User: The target is a ubiquinol-cytochrome c chaperone domain-containing protein from Alphaproteobacteria, and the design is a 72-residue minibinder.

Target: MILQYFLKKENKQKIYSDEVYIKIVDLSRDLLNNNDFFTIKNYRSSFEIISIITIFYLKNFKELKIKDYDKVNEHIINNLVKDLDNSLRENGIGDMSIGKYVKSYVKKFYYRLSKLDIILNDLNNHDFHKYLEELKIIKQNKTHNVLIKLMHIYKEIHNSLSVNKNVLNY

Starting design: SRRRRRRRRRRRGRRFFYFDFLLEDPEGMEARARAILARYPEEREYLRDRLFHFLAPEVGEEEARERVRRIF

In silico complex, binder last:
């Protein structure tokens, strides 16, 4: 019941969350780069897509009741926030301003989480399509194509996690 | 002190340098990696592994290994 047990448990959760975050990045990159769907490919489009894929994982971990999903999800979000912090610094945001910019992106992320949570609860394709249109990053008449790709990704994440619900073995 | 800040960062988990790579071609990835390495030399081995991860699907494992070796 000692510090060593809790540190070992947290370390495994962090390692797993790091692996998941890499998958989120890979899926996001594949969607952004291998499909001619997007009008702009920049920092904003990257943020919108990685946010959606991240939320897909958060949602699936919770709905599948994966062991310690709340801690895993917390670590995944922390990974995204650390990655954004590093990226903003590399793109010229100084130490004096970085906290304000990171906080702004975190607020944007949680707003998107609240909207997509509702959409995904009902698998509401109409509302998801509207969400995607309002992002203003998708080429005219390509929103449906992106929606189909994202719904496929969501289902594949669900299936992958369902097969391996016991990845965290303490 | 500065050493305490470095160790505190490591205890809070590894830094991530993936977001910058989402839209970069191989040359962009390498330039980004060099910039990050200059700023965070303590992350050398971690960054080496991450750059290999992104390069290998693009240029093949042998070529990725060689490019990573030249940078690190």

How does the design sit?

Model: All structures and outcomes here are computed predictions, untested by experiment. The binder lays a loop, Phe16 to Glu24, across a mostly helical target surface. Its Phe19 nestles among target Tyr43, Ser46, Phe47, Ile50, Leu84 and Ser87, while the loop backbone hydrogen-bonds to target Arg29, Asn33, Asp83 and Asn86. The binder's second and third helices add salt bridges to target Glu90 and Arg29.

User: For the first round, is R12A+F17Y better, worse or a tie?

Model: Worse, by prediction. Binder Arg12, in the first helix, only grazes target Lys14, and loop residue Phe17 rests against target Asn86. Tyrosine adds a hydroxyl that may need a partner, but the variant has no reliable placement to confirm that.

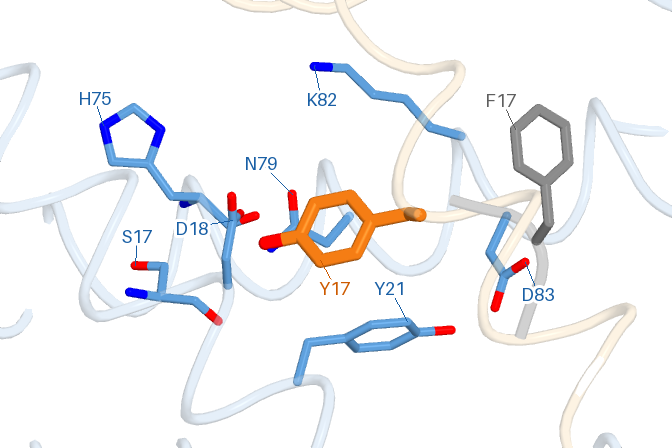
F17Y overlaid on the earlier pose near target Tyr21, Asn79 and Asp83, with the old side chain gray, the new one orange and target residues blue. The close-ups each come from a single predicted structure, whose polar contacts are dashed; the text goes by what most predictions agree on, which may be fewer bonds.

User: What happens to binding with F16Q?

Model: Predicted binding decreases. The binder's Phe16 ring touches target Asp18, Tyr21, Asn79 and Asp83. Flexible, polar glutamine may lose that packing without replacing it, though its position is uncertain.

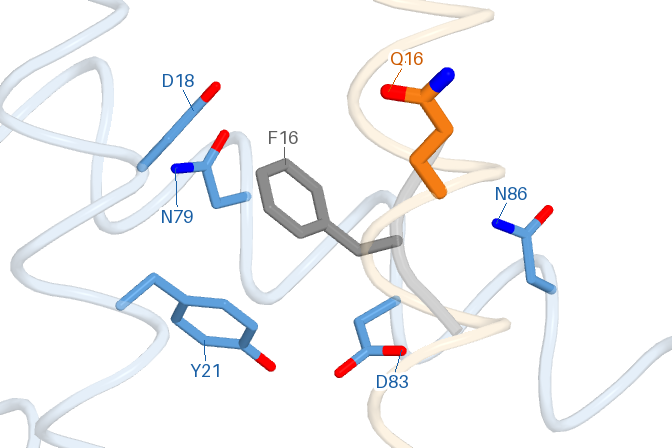
F16Q overlaid on the earlier pose near target Asp18, Tyr21, Asn79 and Asp83.

User: How does D20L+R39P compare with the working design?

Model: Its predicted affinity falls short. Binder Asp20 hydrogen-bonds to target Ser87, and Arg39 forms the salt bridge with target Glu90. Neither new side chain can do those jobs, and proline may disrupt the second helix. No dependable pose emerges to separate these effects.

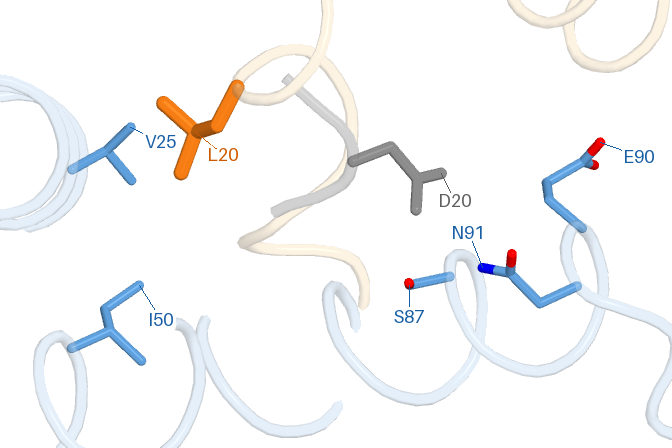
D20L overlaid on the earlier pose near target Ser87, Glu90 and Asn91.

User: Is the effect of R15K+F16Y positive, negative or null?

Model: Negative, in the model. Binder Arg15, ending the first helix, just brushes target Asn86, and lysine keeps its charge. Tyrosine keeps the ring at 16, but its hydroxyl may fit poorly. Without a trustworthy pose, either could be responsible.

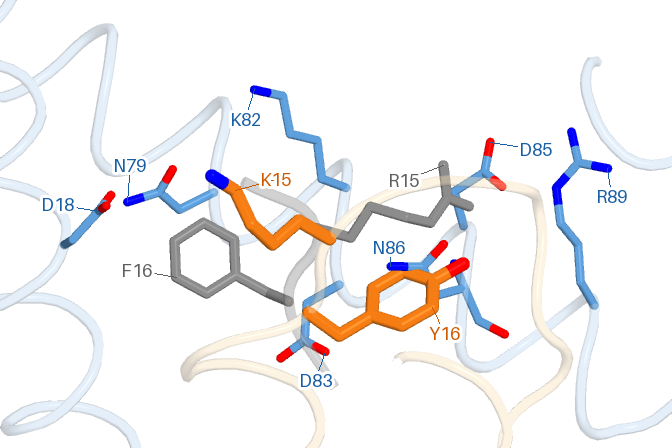
R15K+F16Y overlaid on the earlier pose near target Asn79, Asp83 and Asn86.

User: Does F17Y+F19M improve or worsen binding?

Model: It is predicted to worsen it. Methionine may fill the largely hydrophobic pocket around binder Phe19 less well than a rigid ring. However, the docking is unresolved, and F17Y also appears in an earlier losing pair.

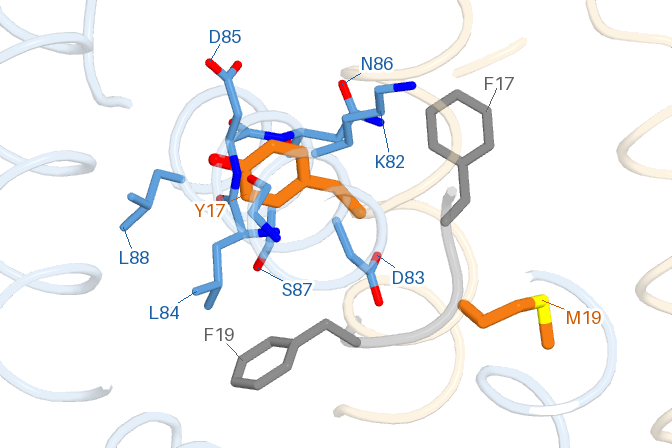
F17Y+F19M overlaid on the earlier pose near target Asp83, Leu84, Asn86 and Ser87.

User: Would you call E24I+E58D better, worse or a tie?

Model: The prediction is worse. Both binder residues hold target Arg29, Glu24 through its backbone and Glu58 through a salt bridge from the third helix. Branched isoleucine could strain the loop, and shorter aspartate might not reach, but the variant cannot be placed well enough to tell.

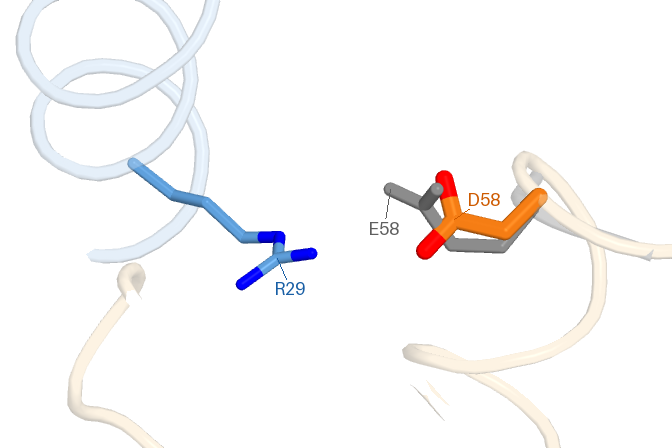
E58D overlaid on the earlier pose beside target Arg29.

User: If I introduce R12E+R32N, what happens to binding?

Model: It is expected to decrease. Binder Arg12 and Arg32, the latter in the second helix, only skim target Lys14 and Asn91 respectively. Such faint contacts do not explain the loss, and the new arrangement is unclear.

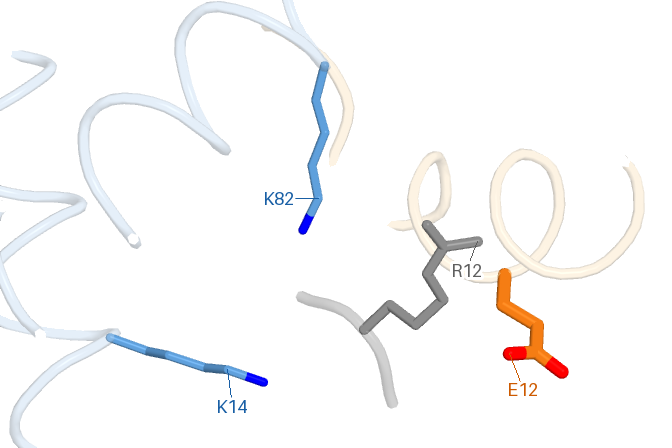
R12E overlaid on the earlier pose near target Lys14 and Lys82.

User: How does R14G+F16L compare with the working design?

Model: It matches it closely in predicted affinity. Binder Arg14, in the first helix, has little contact with target Lys82 to lose, and leucine may replace some of Phe16's packing. With no firm pose, this only hints that the ring is dispensable. The working design stays.

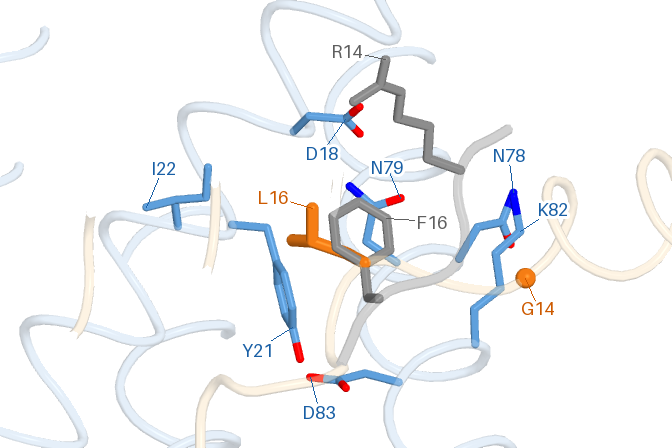
R14G+F16L overlaid on the earlier pose near target Tyr21, Asn79 and Lys82.

User: Is the effect of F17L positive, negative or null?

Model: Negative, as computed. Leucine keeps the hydrophobic character of binder Phe17 but lacks the flat face it may present to target Asn86. The geometry is uncertain, but this lone mutation suggests the ring matters.

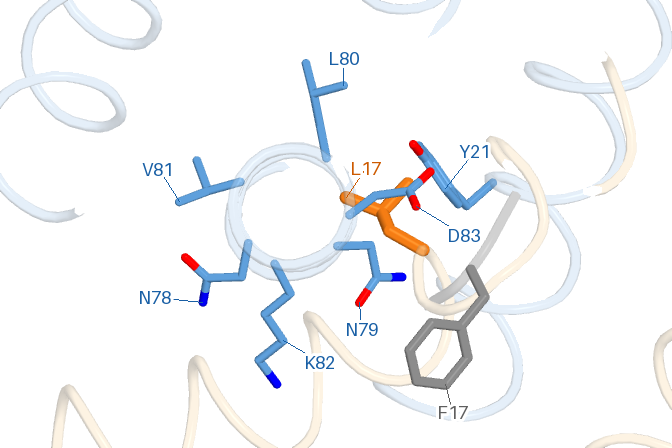
F17L overlaid on the earlier pose near target Asn79, Lys82 and Asp83.

User: Does L23V+E58Q improve or worsen binding?

Model: The model says it worsens it. Binder Leu23 lies against target Leu32, Lys41 and Asn42, where valine's branching might sit awkwardly. Glutamine at 58 removes the charge that pairs with target Arg29. No convincing pose shows which matters.

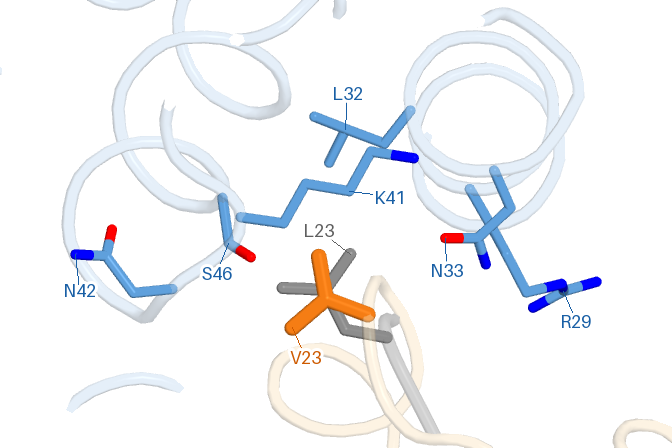
L23V near target Leu32, Lys41 and Asn42.

User: Is Y18H+D20L better, worse or a tie?

Model: Worse, the model predicts. Binder Tyr18 covers target Tyr21, Ile22 and Val25, a hydrophobic patch that smaller, more polar histidine may suit less. Leucine at 20 again gives up the bond to target Ser87. The placement is too uncertain to divide the blame.

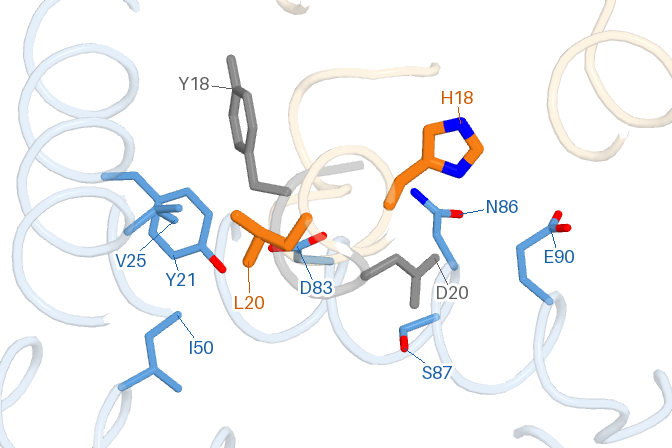
Y18H+D20L overlaid on the earlier pose near target Tyr21, Val25 and Ser87.

User: What happens to binding with F16N+D20L?

Model: Predicted binding increases, making this the working design. Binder Asn16 gives up the ring's contacts with target Asp18 and Tyr21, but hydrogen-bonds to both the side chain and backbone of Asn79 and touches Lys82 and Asp83. Its short amide may fit where glutamine's longer one does not.

Binder Leu20 trades the hydrogen bond to target Ser87 for packing against Ser87 and Glu90, and removes a negative charge near that glutamate. Binder Arg32 also gains a hydrogen bond to target Asn91. Since D20L appears in losing pairs too, the credit belongs to the combination.

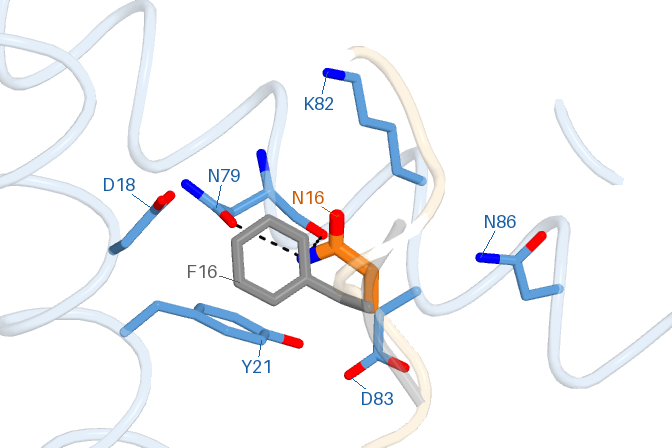
F16N among target Tyr21, Asn79, Lys82 and Asp83.

User: How does R15K+F17M compare with that working design?

Model: It falls far short in predicted affinity. Binder Arg15 has no lasting target contact here, so losing the Phe17 ring against target Asn86 is the likelier cause, in line with F17L. That is an inference, since both change together and no clear pose results.

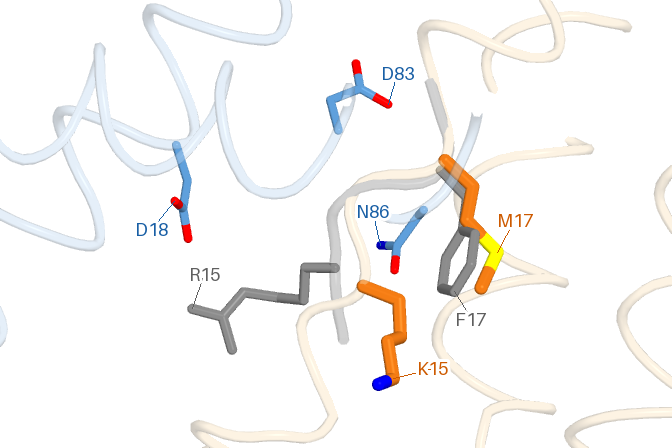
R15K+F17M near target Asp18, Asp83 and Asn86.

User: Is the effect of L23A positive, negative or null?

Model: Positive, by prediction, so it joins the working design. Binder Ala23 still touches target Lys41 and Asn42 but no longer Leu32. Neighboring Leu22 now reaches target Ile50, while binder Asn16 and His53 lose their packing with target Lys82 and Asp26 respectively. A small, unbranched side chain may let the loop settle better.

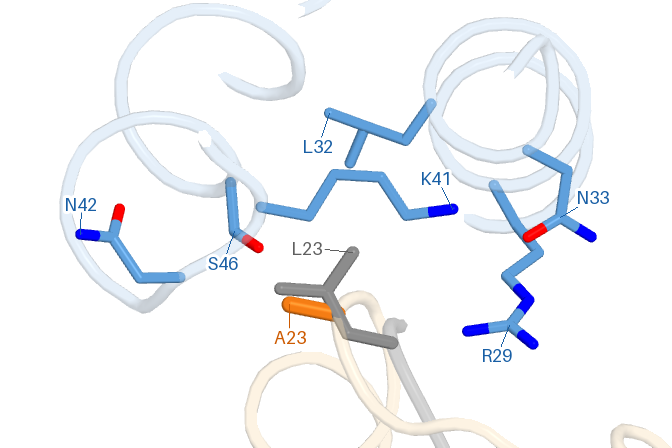
L23A near target Leu32, Lys41 and Asn42.

User: Does E24D improve or worsen binding?

Model: It worsens predicted binding sharply. Binder Asp24 keeps the backbone hydrogen bond to target Arg29, yet binder Leu22 loses touch with target Ser28, and binder Arg32 loses its bond to target Asn91. The shorter side chain may shift the loop, though these changes hardly account for so large a drop.

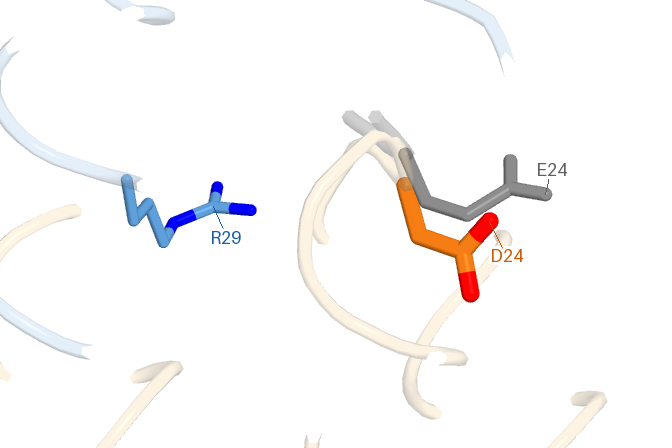
E24D beside target Arg29.

User: Is R6A+R50L better, worse or a tie?

Model: Better, as modelled, and both mutations are kept. These binder positions, in the first and third helices, make no sustained target contact before or after, although binder Phe17 now also meets target Glu90. Less positive charge on an arginine-rich binder may help its fold, but the contacts do not establish a cause.

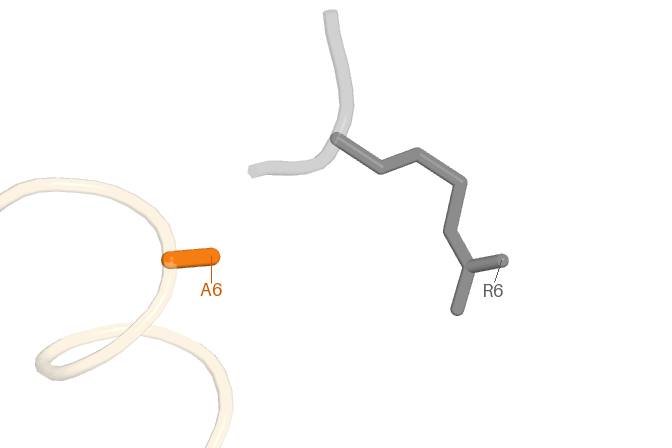
R6A with the old binder overlaid on the new pose and no target residue close enough to draw.

User: Which design is best overall, and what does this target want?

Model: The best carries R6A+F16N+D20L+L23A+R50L. It is predicted to bind far better than the start, with a confidently modelled interface.

Final design: SRRRRARRRRRRGRRNFYFLFLAEDPEGMEARARAILARYPEEREYLRDLLFHFLAPEVGEEEARERVRRIF

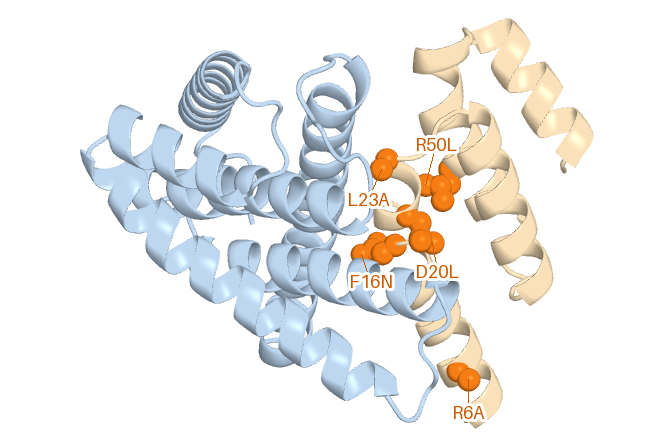
The final complex, with the target pale blue, the binder pale orange and side chains that differ from the start as orange spheres.

The predictions favor a binder loop whose backbone bonds to target Arg29, Asp83 and Asn86, with a hydrophobic core of Tyr18, Phe19 and Leu22 over target Tyr21, Val25, Phe47, Ile50 and Leu84. They favor phenylalanine at 17, a small alanine at 23, full-length glutamate at 24, and a short amide at 16 together with leucine at 20. Around the loop, the best design keeps binder Arg39 and Glu58 paired with target Glu90 and Arg29, and binder Arg32 and His53 hydrogen-bonded to target Asn91 and Asp26.

The clearest things to avoid are glutamine at 16, leucine at 17 and aspartate at 24, each predicted to weaken binding on its own. Replacing Tyr18, Phe19, Arg39 or Glu58 also looks unfavorable, though that evidence comes only from paired mutations with uncertain poses.